# Fitting a minibinder to the helical face of an HPt domain

The binder covers a helical surface where leucines, isoleucines and an exposed tyrosine lie among charged side chains. That surface belongs to an HPt domain-containing protein from the Bacteroidota/Chlorobiota group. Every structure and outcome here is computed, and none has been measured.

Target sequence: MDKLYSTDKIMTYVGNSEENCKELLRLFAETIPVELDKLRAEITNKNWEKAHEILHRIKPSFEIMQIKYGSEEFIKLNNNISSKIDLDNSLELYNNMKNHIFKAIEEIMVDINKD

Starting binder, 72 residues: MKKKRSKKEQIDEASFFVRIAKAGLAPDDPDLASELTEIKEAIENANDDELEGLMDELSDLIEEALEARRRR

Computed backbone of the complex, before any changes:
Amino acid sequence: MDKLYSTDKIMTYVGNSEENCKELLRLFAETIPVELDKLRAEITNKNWEKAHEILHRIKPSFEIMQIKYGSEEFIKLNNNISSKIDLDNSLELYNNMKNHIFKAIEEIMVDINKD
Amino acid sequence: MKKKRSKKEQIDEASFFVRIAKAGLAPDDPDLASELTEIKEAIENANDDELEGLMDELSDLIEEALEARRRR
Repeated sequence: MDKLYSTDKIMTYVGNSEENCKELLRLFAETIPVELDKLRAEITNKNWEKAHEILHRIKPSFEIMQIKYGSEEFIKLNNNISSKIDLDNSLELYNNMKNHIFKAIEEIMVDINKD
Repeated sequence: MKKKRSKKEQIDEASFFVRIAKAGLAPDDPDLASELTEIKEAIENANDDELEGLMDELSDLIEEALEARRRR
């Protein structure tokens, strides 16, 4: 059973503190859904510059949390918005990316609540 | 060992942690928000010799803020 995220990089920022690691994971789980909701709203309103700014803010999440799935959808969505191509597919790409991120967040919340 | 990241990657990571910390830890703490902004700017302007020490300072600031939040 493969994990959907990793804490290896977070641990370097919290001095290997398991408690601080859990707190950062909670902040991630609280913050990213808000950013995703903002992203959906900007896509729906066709505010492409603002959508691209939000994608830039979300981008490090895939590297820092080592999220296993969703980066391919992110890359395509980001490129399409920045180049203004295939914009009618933006919500489909967003939903697929969001589903992958939410599955990782669900696994995070299960893991930190076990303890 | 094999986690030597480029300066650009370290700046992107610092920006992410600053943003997360500002949103979750500093909404009512302007001193913390200012410290986070200052350390991020120092990291962006750091040479290679300074960068590791500044990333350690960011880590210390985040640890302090997380511990303060838990005490509330």

The binder meets the target mainly through its helices 1 and 3. All edits are in the binder, and each mutant is made from and compared with the current lead, initially the starting design.

## 1. F17H and R70A

F17 in helix 1 rests against target Y13, L24 and I64, while R70 in helix 3 hydrogen-bonds to target N20. How would F17H with R70A change the interaction?

Prediction: It would weaken it. The mutant cannot be placed confidently on the target. A more polar ring in a greasy site and a missing hydrogen bond are both possible causes.

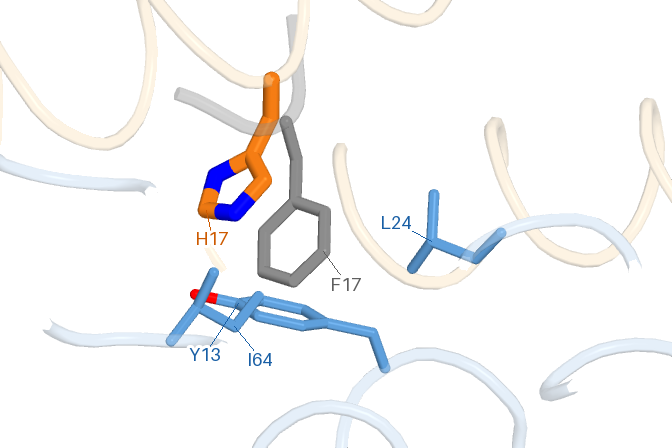
F17H near target Y13, L24 and I64, with the old side chain gray, the new one orange and target residues blue. Each close-up shows one of several predicted models, with close polar atoms joined by dashes; only those that persist from model to model count as bonds in the text.

## 2. F16S and L66E

F16 in helix 1 contacts target F28, P60, S61 and I64, and L66 in helix 3 contacts target N20, E23 and L24. True or false: F16S with L66E would cost some binding.

Prediction: True, binding is lost. No reliable pose emerges. Both edits remove hydrophobic surface, and the glutamate may also repel target E23.

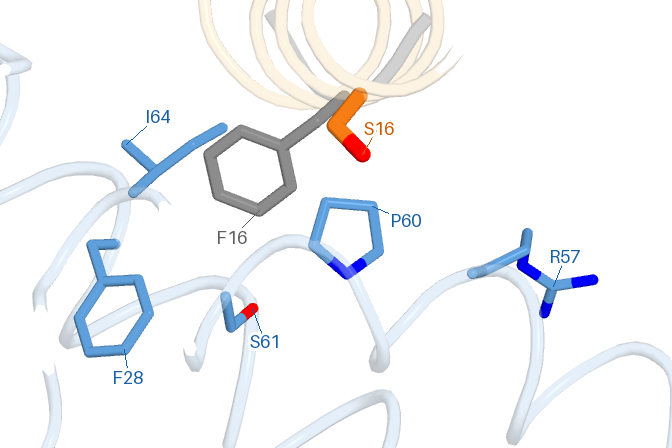
F16S, overlaid on the earlier pose, near target F28, P60, S61 and I64.

## 3. S59L and L66N

S59 in helix 3 touches target Y13 and hydrogen-bonds to its backbone, while L66 lies against target N20, E23 and L24. Should S59L with L66N be avoided?

Prediction: Yes, binding drops. The binder's position becomes uncertain. Leucine might crowd the tyrosine, or asparagine might be too polar to replace L66.

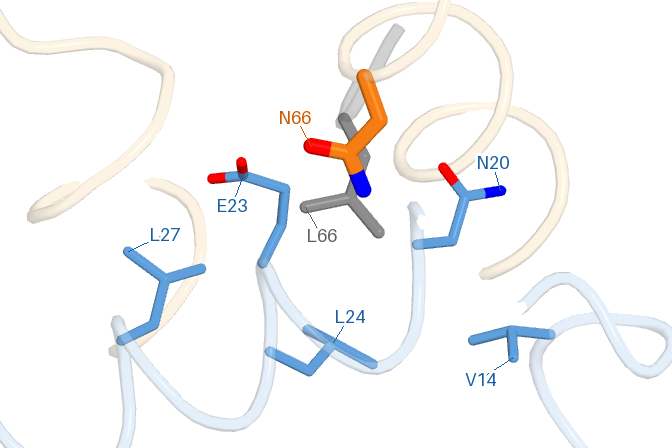
L66N beside target N20, E23 and L24.

## 4. S59D

What would S59D alone do, at the serine that bonds to the backbone of target Y13?

Prediction: It would weaken binding. The model finds no convincing arrangement. A negative charge is probably costly to bury beside the target's aromatic ring and backbone.

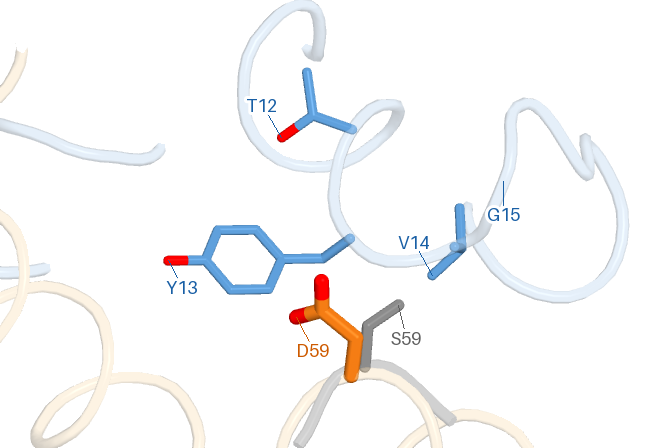
S59D beside target T12, Y13, V14 and G15.

## 5. E13P and F16V

E13 in helix 1 forms a salt bridge with target K9, hydrogen-bonds to target Y13 and touches target I64. F16 lies against target F28, P60, S61 and I64. True or false: E13P with F16V would sacrifice some binding.

Prediction: True, binding falls. The docking is unsettled. Proline removes the charge and may distort the helix, while valine offers less surface than phenylalanine.

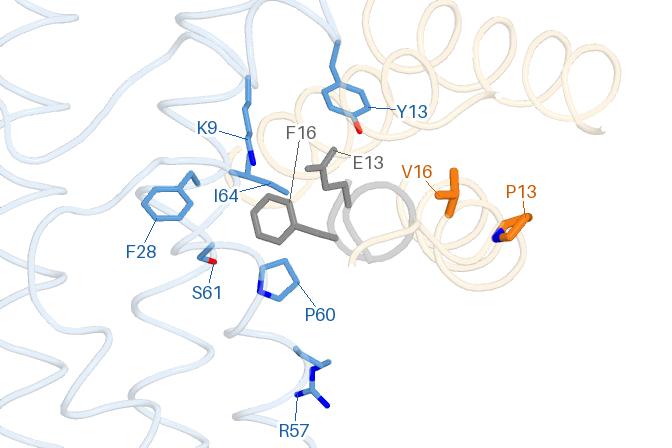
E13P and F16V, overlaid on the earlier pose, near target K9, Y13, P60 and I64.

## 6. R19D and I20M

In helix 1, R19 presses against the similarly charged target R57, and I20 contacts target L27 and T31. Should R19D with I20M be avoided?

Prediction: No, the pair boosts binding and becomes the current lead. D19 only grazes target R57, while M20 reaches target L24, L27, F28 and T31. Relief of charge repulsion and broader hydrophobic packing may both contribute.

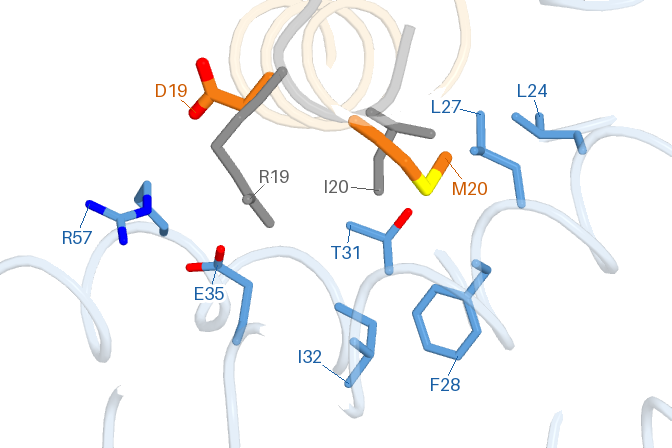
R19D and I20M with target L24, L27, F28, T31 and R57.

## 7. F17K and E63Q

F17 now contacts target I10, Y13, L24 and I64. Binder E63, in helix 3, touches target V14 and hydrogen-bonds to the backbone of target G15. How would F17K with E63Q affect the interaction?

Prediction: It would weaken it greatly. No dependable pose remains. Placing lysine's charge in a hydrophobic site is a likely cause, though the glutamine may share the blame.

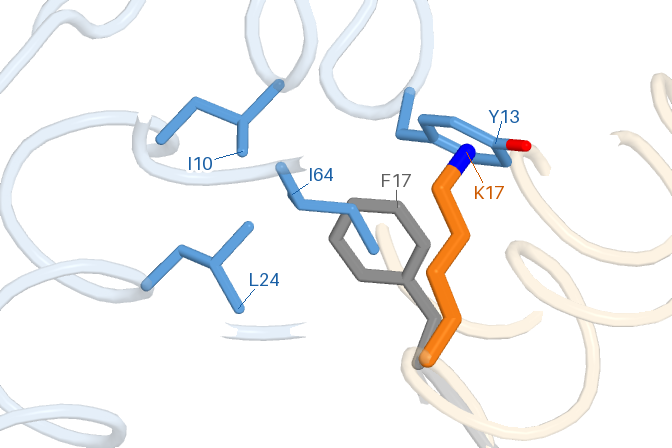
F17K, overlaid on the earlier pose, among target I10, Y13, L24 and I64.

## 8. A14D and R70Q

A14 in helix 1 has no consistent target contact, while R70 touches target E19 and E23 and hydrogen-bonds to target N20. True or false: A14D with R70Q would cost some binding.

Prediction: True, and the loss is large. The complex is not confidently modelled. Both edits make the binder more negative, and glutamine may suit the acidic patch less well than arginine.

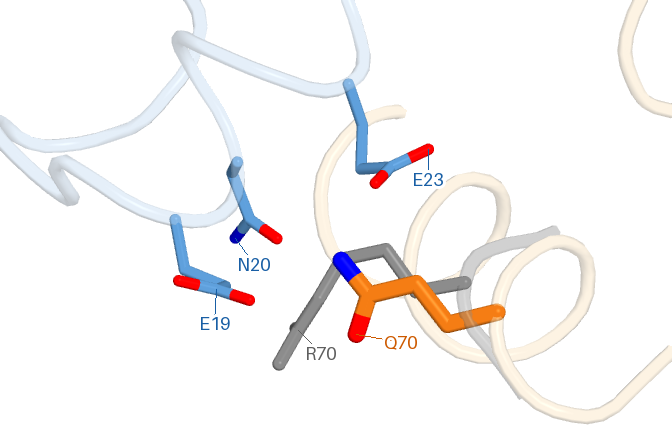
R70Q near target E19, N20 and E23.

## 9. A21S and E63R

A21 in helix 1 brushes target L27, and binder E63 meets target V14 and G15. Should A21S with E63R be avoided?

Prediction: Yes, binding declines. The pose is in doubt. Arginine cannot accept a backbone hydrogen bond as glutamate can, but the serine's effect is not separated from it.

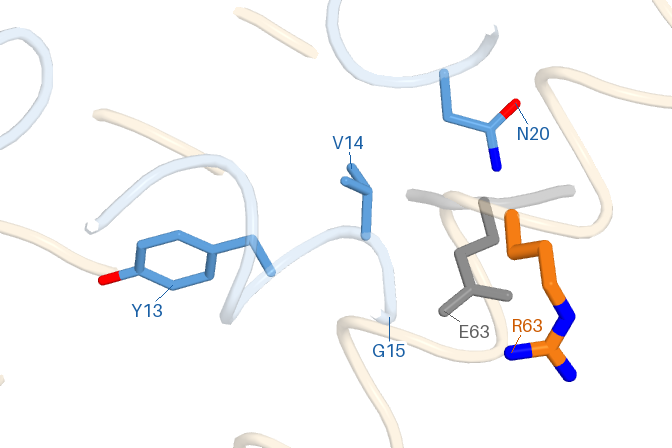
E63R near target Y13, V14, G15 and N20.

## 10. A14Y and L66S

A14 makes no regular contact, whereas L66 covers target N20, E23 and L24. How would A14Y with L66S change the interaction?

Prediction: It would weaken it sharply. The binder has no well-defined placement. Serine probably leaves target L24 poorly covered, and the bulky tyrosine may not fit.

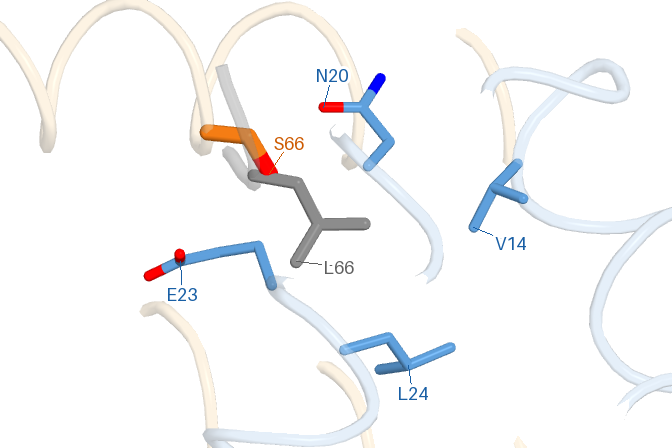
L66S, overlaid on the earlier pose, near target V14, N20, E23 and L24.

## 11. F17V and S59A

F17 sits among target I10, Y13, L24 and I64, and S59 bonds to the backbone of target Y13. True or false: F17V with S59A would give up some binding.

Prediction: False; binding is about the same, and the current lead stays. V17 and A59 each touch only target Y13, and binder E63 loses its contacts. New packing may compensate: binder F16 meets target I32, binder L58 meets target Y13, and binder R69 meets target L27.

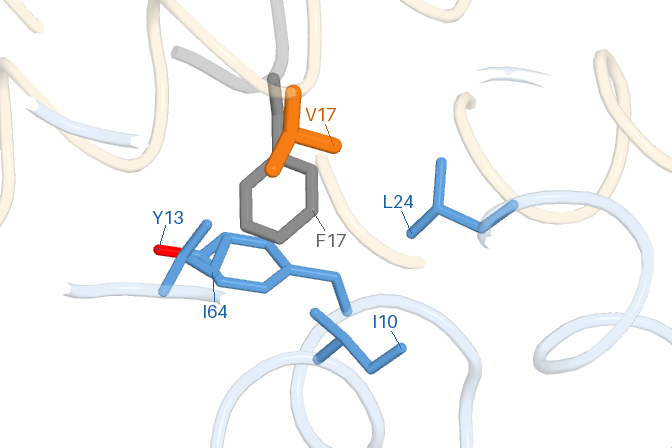
F17V among target I10, Y13, L24 and I64.

## 12. E13Q

Binder E13 pairs with target K9, hydrogen-bonds to target Y13 and lies against target Y13 and I64. Should E13Q be avoided?

Prediction: Yes, binding drops. No trustworthy pose is found. Glutamine keeps the shape but loses the charge, which suggests that the salt bridge matters.

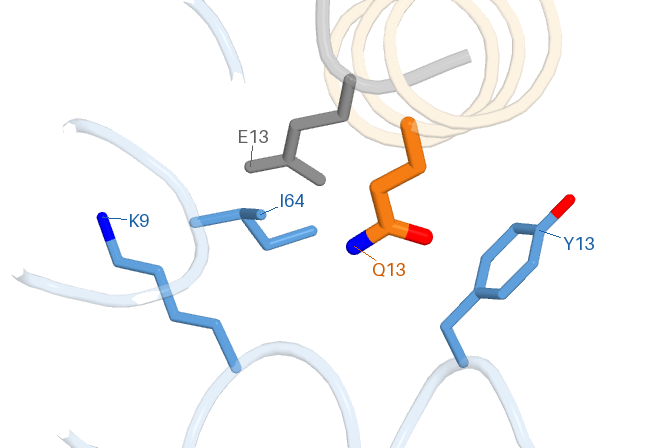
E13Q near target K9, Y13 and I64.

## 13. D12S and E13D

D12 in helix 1 skims target P60, and E13 engages target K9, Y13 and I64. What would D12S with E13D do to the interaction?

Prediction: It would strengthen it, so this mutant becomes the current lead. S12 makes no steady contact, and D13 keeps the salt bridge with target K9. Binder A14 gains packing and a backbone hydrogen bond with target Y13. F16 trades target F28 and S61 for target E63, and F17 leaves target I10. The shorter acid may let helix 1 settle differently, though neither edit is tested alone.

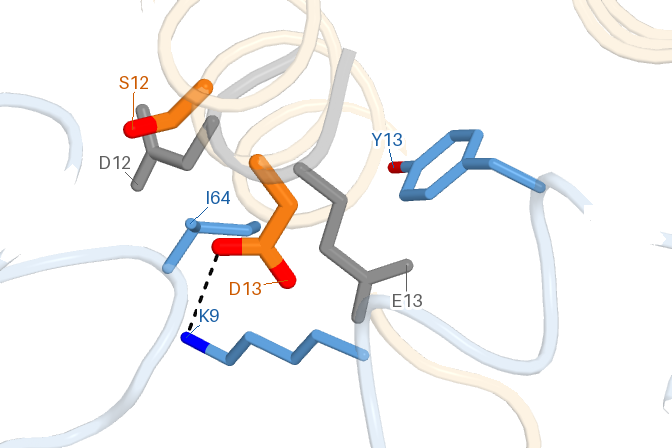
D12S and E13D near target K9, Y13 and I64, with the old binder overlaid on the new pose.

## 14. R5T

R5, in a loop near the binder's N-terminus, only just reaches target T12 and Y13. True or false: R5T would cost some binding.

Prediction: False; binding is retained, and the current lead is unchanged. T5 has no lasting target contact, so the arginine probably contributes little.

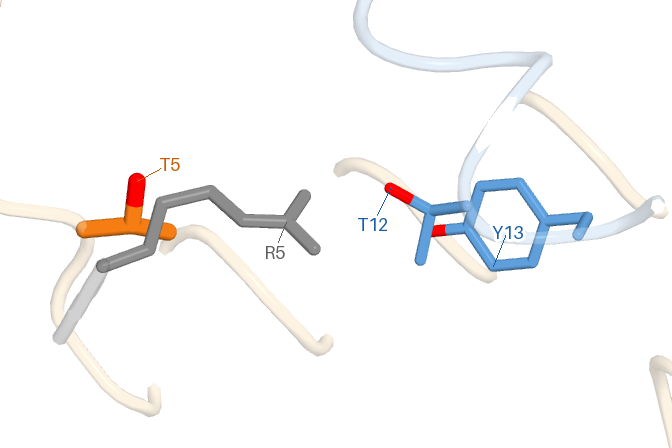
R5T near target T12 and Y13.

## 15. F17V and S59A

In the current lead, F17 contacts target Y13, L24 and I64, while S59 merely brushes target T12 and Y13. Should F17V with S59A be avoided in this setting?

Prediction: Yes, here binding falls. V17 keeps target Y13 and I64 but loses target L24, and A59 rests on target Y13. Binder Q10 and D13 gain contacts with that tyrosine, M20 swaps target I10 for L24, and binder L25 leaves target L24. The contacts do not clearly explain why the pair now fares differently.

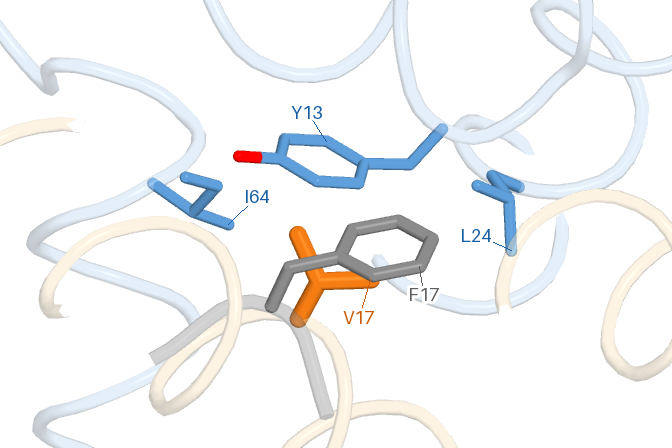
F17V among target Y13, L24 and I64.

## 16. F17S and L58I

F17 spans target Y13, L24 and I64, and L58 in helix 3 leans on target Y13. How would F17S with L58I change the interaction?

Prediction: It would weaken it severely. The model cannot settle on a pose. Small, polar serine probably leaves the hydrophobic site unfilled, and isoleucine's branching may add to the cost.

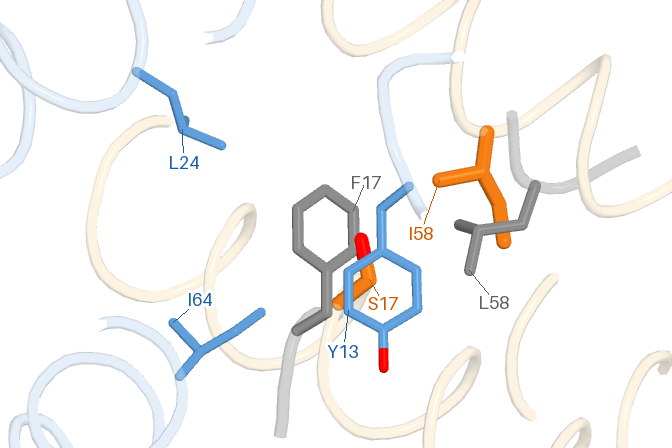
F17S and L58I near target Y13, L24 and I64.

## 17. L66M

L66 lies against target N20, E23 and L24. True or false: L66M would cost some binding.

Prediction: False; binding holds about level, and the current lead stays. M66 touches the same residues. Unlike the polar replacements tried here, methionine is hydrophobic and close to leucine in size, which likely preserves the fit.

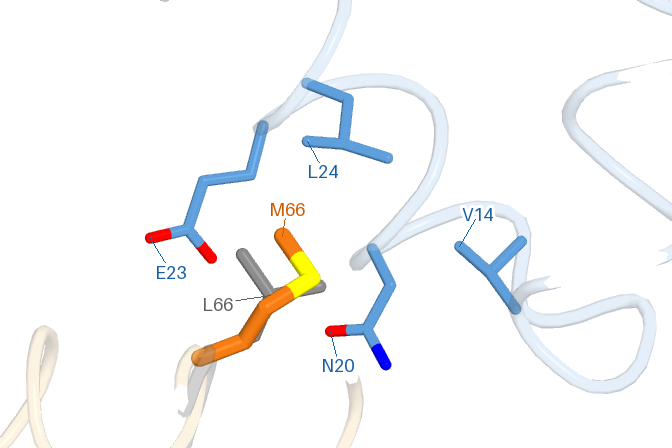
L66M beside target N20, E23 and L24.

## 18. A23L

A23 in helix 1 makes only glancing contact with target T31. Should A23L be avoided?

Prediction: No, it greatly boosts binding and becomes the current lead. L23 nestles against target T31, E35, R57 and I58. Elsewhere, F17 regains target I10 as M20 releases it. Leucine probably fills space that alanine left open, covering the isoleucine and the nonpolar parts of its neighbours.

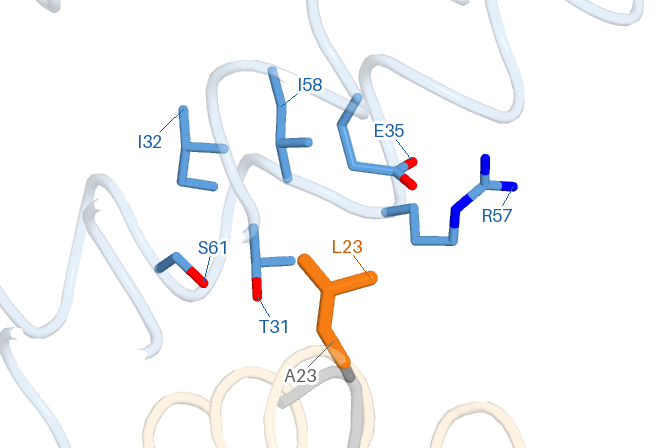
A23L among target T31, E35, R57 and I58.

## 19. L23K and E67R

L23 contacts target T31, E35, R57 and I58, while E67 in helix 3 has no steady partner. How would L23K with E67R change the interaction?

Prediction: It would weaken it, and the current lead stands. K23 keeps target T31 and forms a salt bridge with target E35, but loses target I58 and sits near the positive target R57. R67 finds no partner. Binder R5 gains contacts with target K9, T12 and Y13, while A14 loses that tyrosine and D13 stops packing on the lysine. The new salt bridge probably cannot offset the lost packing and added repulsion.

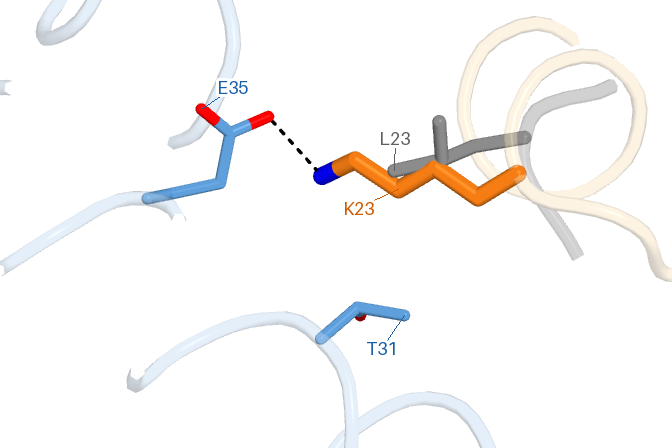
L23K near target T31 and E35, with the old binder overlaid on the new pose.

## What this target wants

The best design is mutant 18, which carries D12S, E13D, R19D, I20M and A23L. It has a confidently modelled interface and is predicted to bind far better than the start.

Final binder: MKKKRSKKEQISDASFFVDMAKLGLAPDDPDLASELTEIKEAIENANDDELEGLMDELSDLIEEALEARRRR

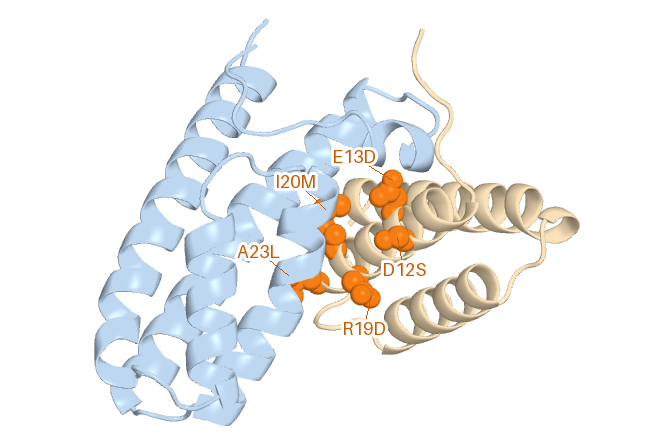
The final complex, with the target pale blue, the binder pale orange and side chains that differ from the start as orange spheres.

The predictions favor a hydrophobic stripe along binder helix 1. In the final model, F16 covers target P60, E63 and I64, and F17 covers target I10, Y13, L24 and I64. M20 now lies against target S61, I64 and M65, and L23 fills the site by target T31 and I58. On helix 3, position 66 suits leucine or methionine.

Around this core, the models favor matched charges. Binder position 13 needs an acid facing target K9, and arginines at 69 and 70 pair with target E19, E23 and E30. Position 19 may do better without a positive charge near target R57.

The predictions argue against a charge at 59, a neutral residue at 13, and polar side chains at 16, 17, 23 or 66, though most of that evidence comes from paired edits. An edit tolerated in one design may also be costly in the next.